Scientist: What is the target?

Colleague: It is the Gll0068 protein from Gloeobacter, or possibly one domain of it. The site is a mostly helical surface with a hydrophobic middle and acidic residues along its edges.

Scientist: The target sequence is: MHKMMSFQPQEKLTGVVELEHLQKLCEDDPAFEIELLQTFISDAEERLQQACLAVARGDCLALQQQAHQLSGASASVGAPAILFLARRLESGCCSGGFAEAPELCRRIGEHLEAVRAFAAQRRCSLQPG

Our starting design, a 63-residue minibinder, is: MSERQLVSKLKQLFAAERGGKLEEVERAETVEEIAELLRKHPVSGLVAKLFPQYMRREEERRQ

Predicted starting complex, target first:
Amino acid sequence: MHKMMSFQPQEKLTGVVELEHLQKLCEDDPAFEIELLQTFISDAEERLQQACLAVARGDCLALQQQAHQLSGASASVGAPAILFLARRLESGCCSGGFAEAPELCRRIGEHLEAVRAFAAQRRCSLQPG
Amino acid sequence: MSERQLVSKLKQLFAAERGGKLEEVERAETVEEIAELLRKHPVSGLVAKLFPQYMRREEERRQ
């Protein structure tokens, strides 16, 4: 078992959003899919911004609350990498260590950019023209 | 999308967000019941944001 937590293998295990999960929720309603993805992105950006502020001011409770909300939203939409990172961020702050928090927030931001790209591609596929 | 389909989707999102089903939510049959439950349960961030935006869009489409 390696102690080097700097490795990033598990956060890139599957696709950006689990397409099968998304398709079950959205079925024959592309308007719902577009709204879900846009709402998730907006919510996740807000949670990440607030998490970064909490890290900067050493506010563990605020960080825990934002990470918890982000993990719930990620589970709902089927974004496994963000879910994994958000859960690590949430559990890490309870041990009093913020050492990993800036890096976890950075990785979440990278995956959120990937979700934005995924959503743009889905929007083009669902709205021909 | 029918109201029944929308209620089912919102239940799925709620359960996923909280990590488990809630019997009050599972018994809901209308969007109005879901809206009331969202006001009662503070953990529901994404669903709480999605629901008003989608309902506004549905209202506009029906006009």

How do they meet?

Colleague: The binder's first helix lies against the target's Leu25, Phe32, Gly72 and Ser76. A binder loop reaches target Phe40 and Ala73, and the fourth helix faces target Glu35, Thr39 and Asp43. All structures here are computed, and every change in binding is a prediction rather than a measurement.

Scientist: What do the binder mutations Leu13Gln, Lys49Leu and Gln53Tyr do together?

Colleague: That variant is predicted to bind worse. Leu13, in the first helix, touches the target's Leu25, Leu36 and Ser76. In the fourth helix, Lys49 forms salt bridges with target Asp43 and Glu46, and Gln53 hydrogen-bonds to target Thr39. The variant has no reliable placement, but polar glutamine among leucines and the loss of a positive charge are both plausible costs.

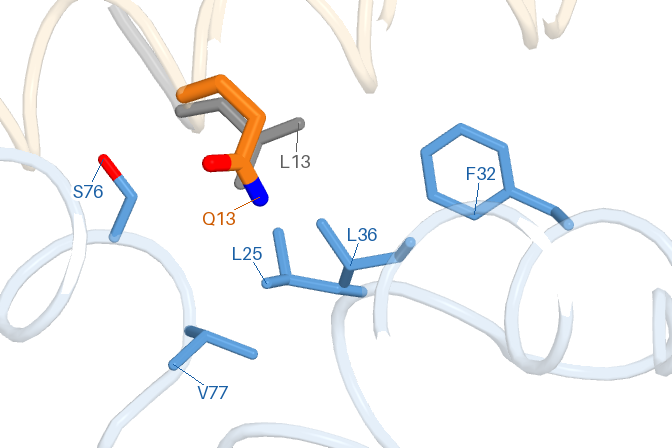
Leu13Gln laid onto the parent pose near target Leu25, Leu36 and Ser76, with the old side chain gray, the new one orange and target residues blue. Throughout, dashed lines are the polar contacts of just the one model drawn; the text goes by what most predictions agree on, which may be fewer bonds.

Scientist: And Leu46Pro with Arg57Glu?

Colleague: Predicted affinity is lower, and the new contacts are uncertain. Loop residue Leu46 rests against the target's Thr39, Phe40 and Ala73, where proline would have less reach. Arg57, in the fourth helix, pairs with target Glu35, which glutamate would tend to repel. Either mutation could be responsible.

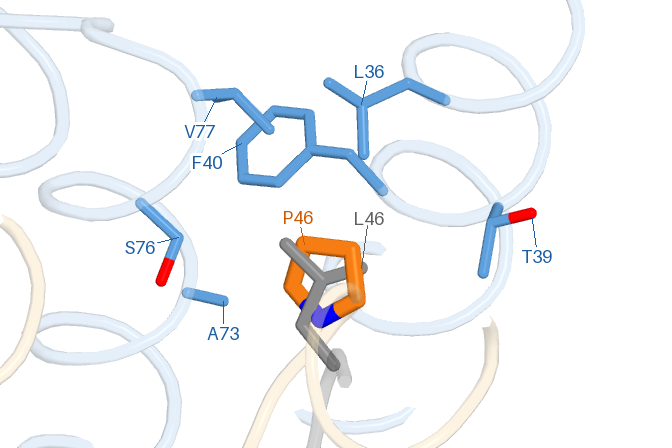
Leu46Pro beside target Thr39, Phe40 and Ala73.

Scientist: How about Val43Asn and Tyr54Asn?

Colleague: The pair is predicted to be neutral. Loop position 43 only grazes the target, at His68 before and Gln69 after. In the fourth helix, Tyr54 touches target Phe32 and hydrogen-bonds to target Asp29, whereas asparagine bonds to target Glu35. The exchange may roughly balance, and the parent sequence stays.

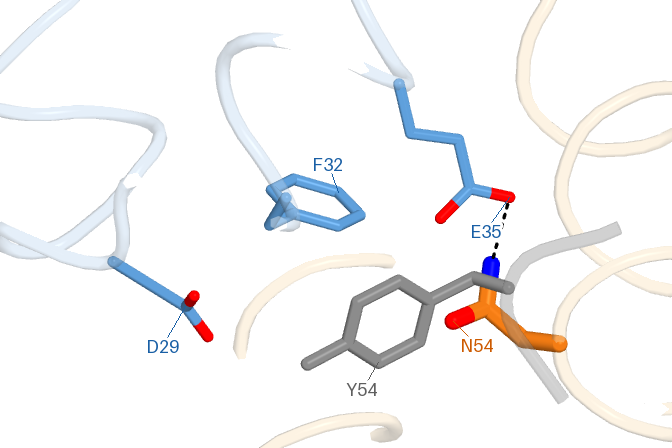
Tyr54Asn near target Asp29, Phe32 and Glu35.

Scientist: What happens with Gln12Arg alone?

Colleague: It is expected to be a stronger binder. Arginine keeps glutamine's contact from the first helix to target Leu25 and adds a salt bridge to target Glu27. Nearby, binder Ser8 gains a hydrogen bond to Glu27, and binder Lys9 a salt bridge to target Asp29. Positive charge seems to suit this acidic loop. This becomes the parent sequence.

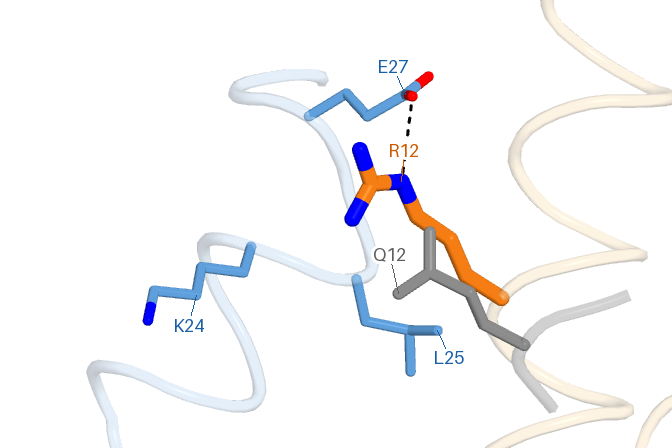
Gln12Arg beside target Lys24, Leu25 and Glu27.

Scientist: From there, what about Lys9Leu and Glu17His?

Colleague: These first-helix mutations are predicted to be deleterious together. Leucine touches the target's Leu25 and Phe32 but cannot keep lysine's salt bridges to Glu27 and Asp29. Histidine only brushes target Gly72, which glutamate lies against. The lost charge pairing is a likely cost, though either position may contribute.

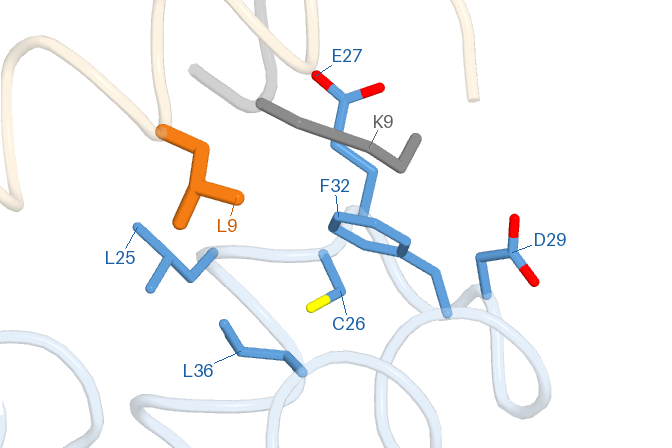
Lys9Leu near target Leu25, Glu27, Asp29 and Phe32.

Scientist: And Lys9Arg?

Colleague: Predicted affinity is about the same. Arginine retains the salt bridge to target Asp29 and the contact with target Phe32, though not the bridge to Glu27. Either long, positive side chain appears acceptable here. The parent sequence keeps lysine.

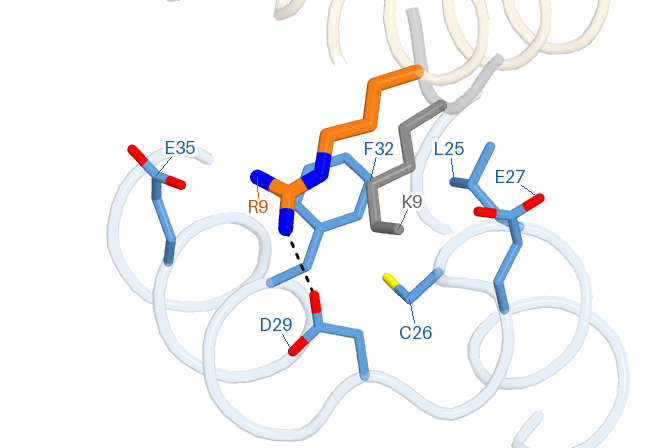
Lys9Arg near target Glu27, Asp29 and Phe32.

Scientist: What comes of Leu46Trp with Tyr54Lys?

Colleague: The variant is expected to be a weaker binder. Leu46 nestles among the target's Leu36, Thr39, Phe40, Asp43 and Ala73, where tryptophan may be too bulky. Lysine removes the ring of Tyr54, which in this parent touches target Phe32 and hydrogen-bonds to Glu35. With no dependable pose, these explanations remain tentative.

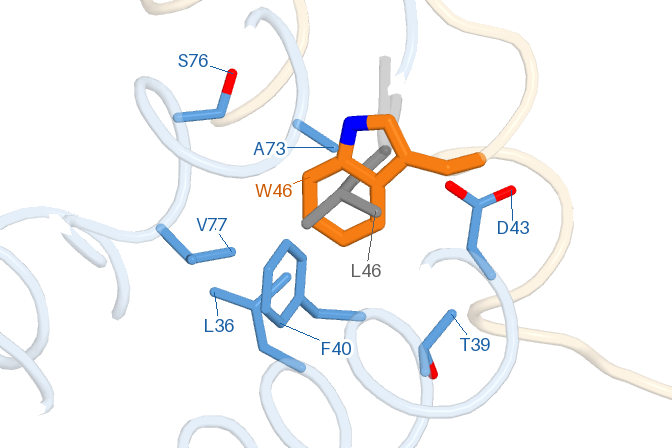
Leu46Trp among target Leu36, Thr39, Phe40, Asp43 and Ala73.

Scientist: How do Ala16Asn and Glu17Arg fare?

Colleague: They are predicted to bind far worse. In the first helix, Ala16 sits against target Ser76 and Glu17 against target Gly72. Such small target residues let a helix approach closely, so larger replacements may crowd it, and arginine also reverses a charge. Where the variant would sit is unclear.

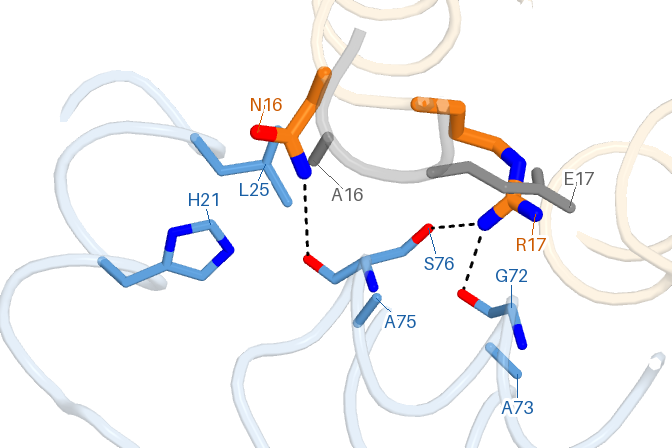
Ala16Asn and Glu17Arg facing target Gly72, Ala75 and Ser76.

Scientist: What about Arg12Gln with Ser44Leu?

Colleague: Predicted affinity falls. Glutamine undoes the earlier favorable mutation and cannot form arginine's salt bridge to target Glu27, which probably explains some of the drop. Loop residue Ser44 touches target Gln69, but leucine's effect there is unknown because the variant's placement is unresolved.

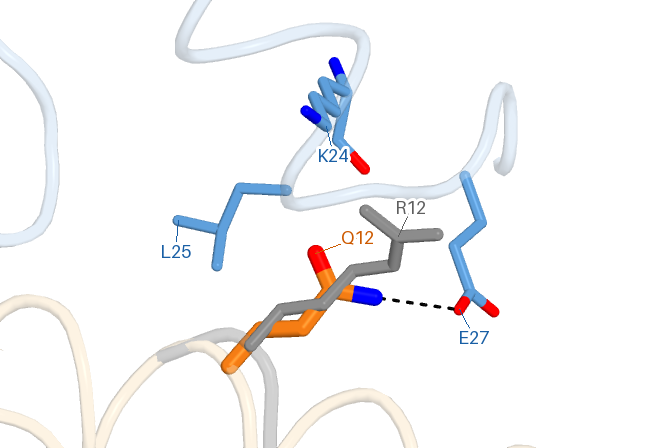
Arg12Gln beside target Lys24, Leu25 and Glu27.

Scientist: Suppose the first helix takes Ser8Asn, Leu13Ser and Glu17Ser?

Colleague: That is expected to be a much weaker binder, with no trustworthy pose. In the parent sequence, Ser8 hydrogen-bonds to target Glu27, Leu13 meets target Leu25 and Leu36, and Glu17 covers target Gly72. The two new serines would probably leave much of that surface uncovered, though no single mutation can be blamed.

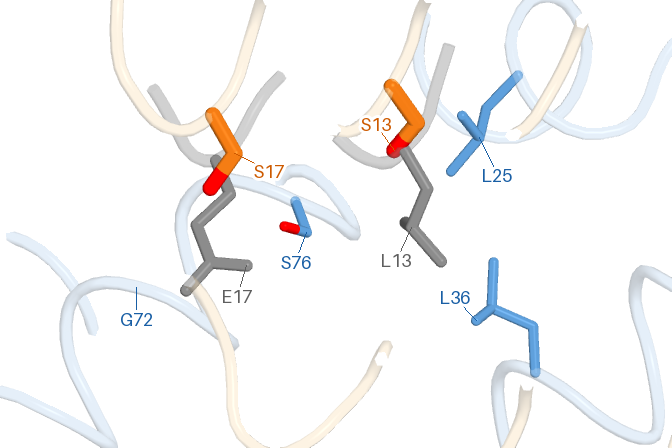
Leu13Ser and Glu17Ser near target Leu25, Leu36, Gly72 and Ser76.

Scientist: And Ser8Arg, Lys9Arg and Ser44Pro?

Colleague: The combination is predicted to be beneficial. Arg8 replaces serine's hydrogen bond to target Glu27 with a salt bridge, while Arg9, like lysine, pairs with target Glu27 and Asp29. Pro44 loses serine's contact with target Gln69 but may stiffen the loop. Since Lys9Arg alone is neutral, the gain probably involves the other mutations. All three enter the parent sequence.

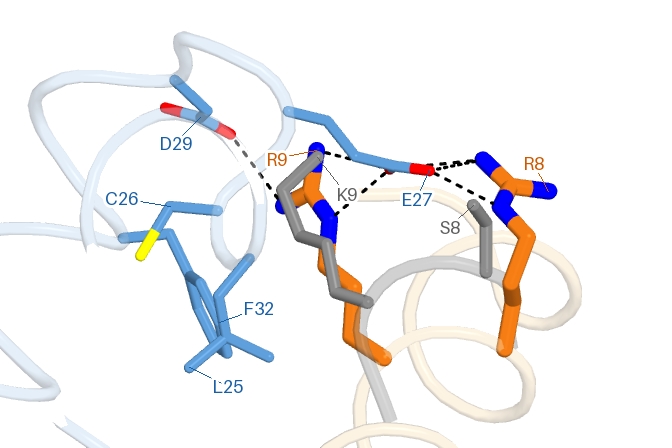
Lys9Arg and Ser8Arg near target Glu27, Asp29 and Phe32.

Scientist: What do Ser2Thr and Leu10Met do?

Colleague: This variant is predicted to bind better. Position 2, in the opening loop, has no lasting target contact with either residue. In the first helix, Met10 reaches target Phe32, which leucine does not, and binder Arg9 gains a hydrogen bond to the backbone of target Cys26. Flexible methionine against an aromatic ring may help. Both mutations are carried forward.

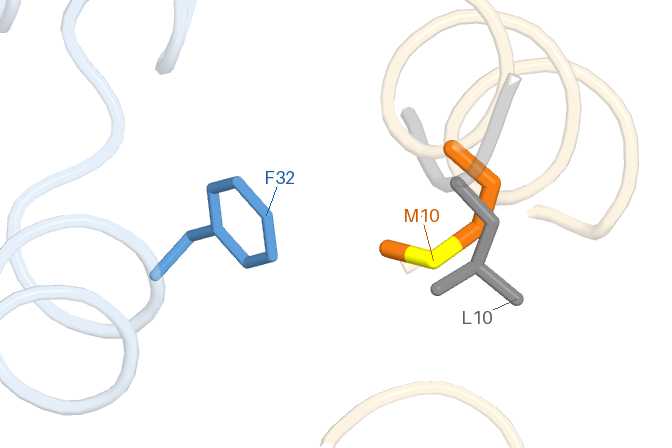
Leu10Met beside target Phe32.

Scientist: How about Arg12Met with Ala48Pro?

Colleague: Predicted affinity is much higher. Met12 gives up arginine's salt bridge to target Glu27 and hydrogen bond to the Lys24 backbone, and lies against target Lys24 and Leu25. Binder Arg9 gains a hydrogen bond to the Leu25 backbone, while Met10 loses Phe32. Position 48, in the fourth helix, has no steady target contact either way. Better hydrophobic packing or a proline-shaped backbone might help, but the contacts hardly explain so large a gain. Both join the parent sequence.

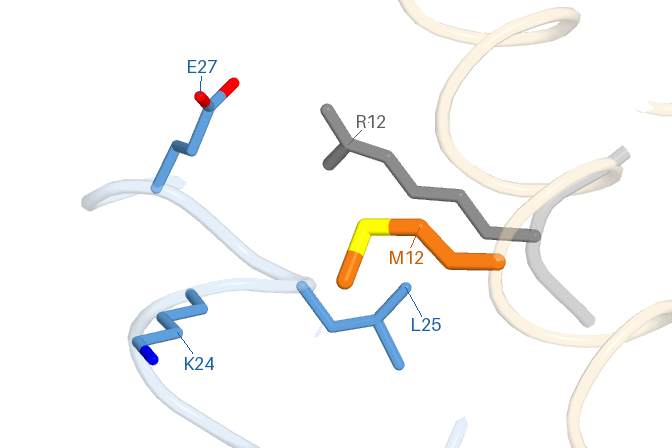
Arg12Met beside target Lys24, Leu25 and Glu27.

Scientist: What about Leu6Phe, Glu17Gln and Glu60Ala?

Colleague: Together they are predicted to be strongly deleterious. Positions 6 and 60, in the first and fourth helices, make no sustained target contact before or after. Glu17 now touches target Gly72 and hydrogen-bonds to Ser76, whereas glutamine keeps only Gly72. Binder Ala16 also loses target Ala75, and binder Gly45 loses its backbone hydrogen bond to target Gln69.

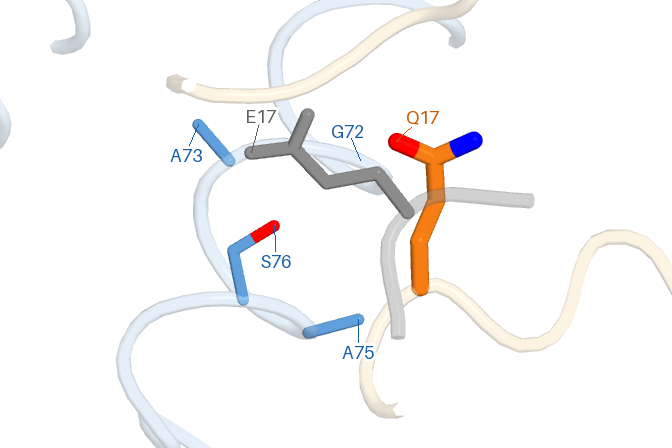
Glu17Gln facing target Gly72 and Ser76.

Scientist: And Glu17Gln by itself?

Colleague: It too is predicted to bind far worse, so this mutation suffices for a large loss. The binder adopts a different pose, with Gln17 against target Thr39 and Asp43 instead of Gly72 and Ser76. The two side chains are similar in size, which suggests that the carboxylate, a strong hydrogen-bond acceptor, helps hold the helix in place.

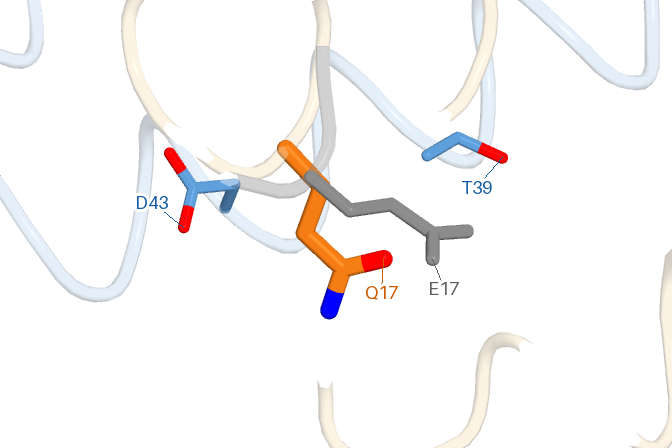
Glu17Gln near target Thr39 and Asp43, with the old binder laid onto the new pose.

Scientist: What happens with Gly20Val and Pro52Ala?

Colleague: The result is expected to be a weaker binder. Neither loop position 20 nor fourth-helix position 52 has a steady target contact, before or after. Yet binder Glu17 loses its hydrogen bond to target Ser76, and Ala16 loses target Ala75, although binder Arg9 and Lys49 gain salt bridges. Glycine and proline shape backbones, so the effect may be indirect. The parent sequence stands.

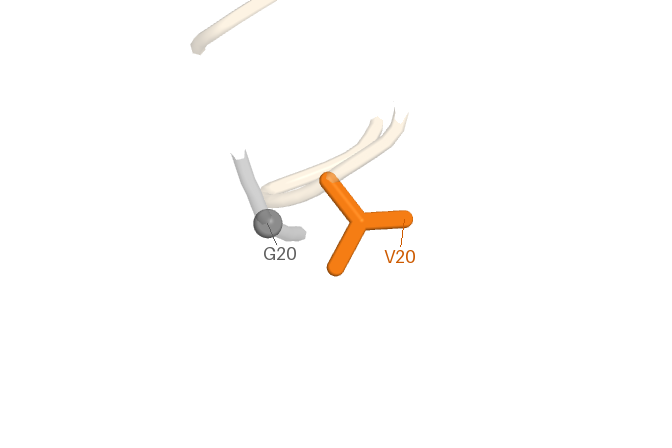
Gly20Val, with no target residue close enough to be drawn.

Scientist: Which design is best overall?

Colleague: The one carrying Ser2Thr, Ser8Arg, Lys9Arg, Leu10Met, Gln12Met, Ser44Pro and Ala48Pro. It is predicted to bind far better than the start, and its interface is modelled with confidence.

Its sequence is: MTERQLVRRMKMLFAAERGGKLEEVERAETVEEIAELLRKHPVPGLVPKLFPQYMRREEERRQ

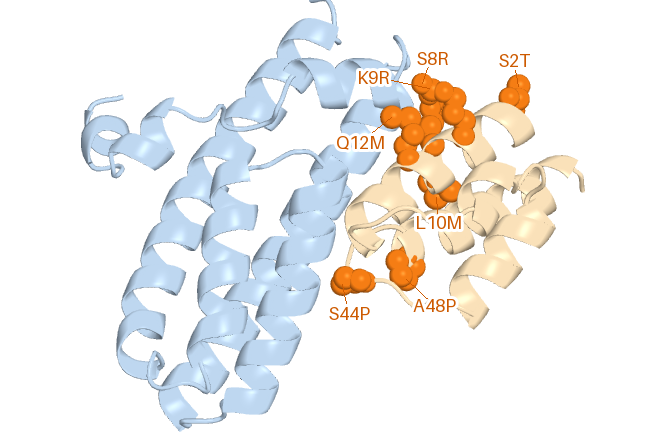
The final complex, with the target pale blue, the binder pale orange and side chains that differ from the start as orange spheres.

Scientist: So what does this target want from a binder?

Colleague: The predictions favor hydrophobic side chains in the middle: Met12 and Leu13 against target Leu25, and Leu46 against target Phe40 and Ala73. At the edges they favor positive charge, with Arg8 and Arg9 facing target Glu27 and Asp29, Lys49 facing target Asp43, and Arg57 facing target Glu35. Near target Gly72 and Ser76, they favor a small Ala16 and, most clearly, glutamate at position 17. They also support keeping the binder's Gly20 and its prolines at 44, 48 and 52, perhaps for backbone shape.

The predictions disfavor polar residues at 13, proline or tryptophan at 46, and removing positive charges at 9, 49 or 57, although that evidence comes from combined mutations. The firmest warning is against replacing Glu17, where even glutamine is predicted to weaken binding greatly.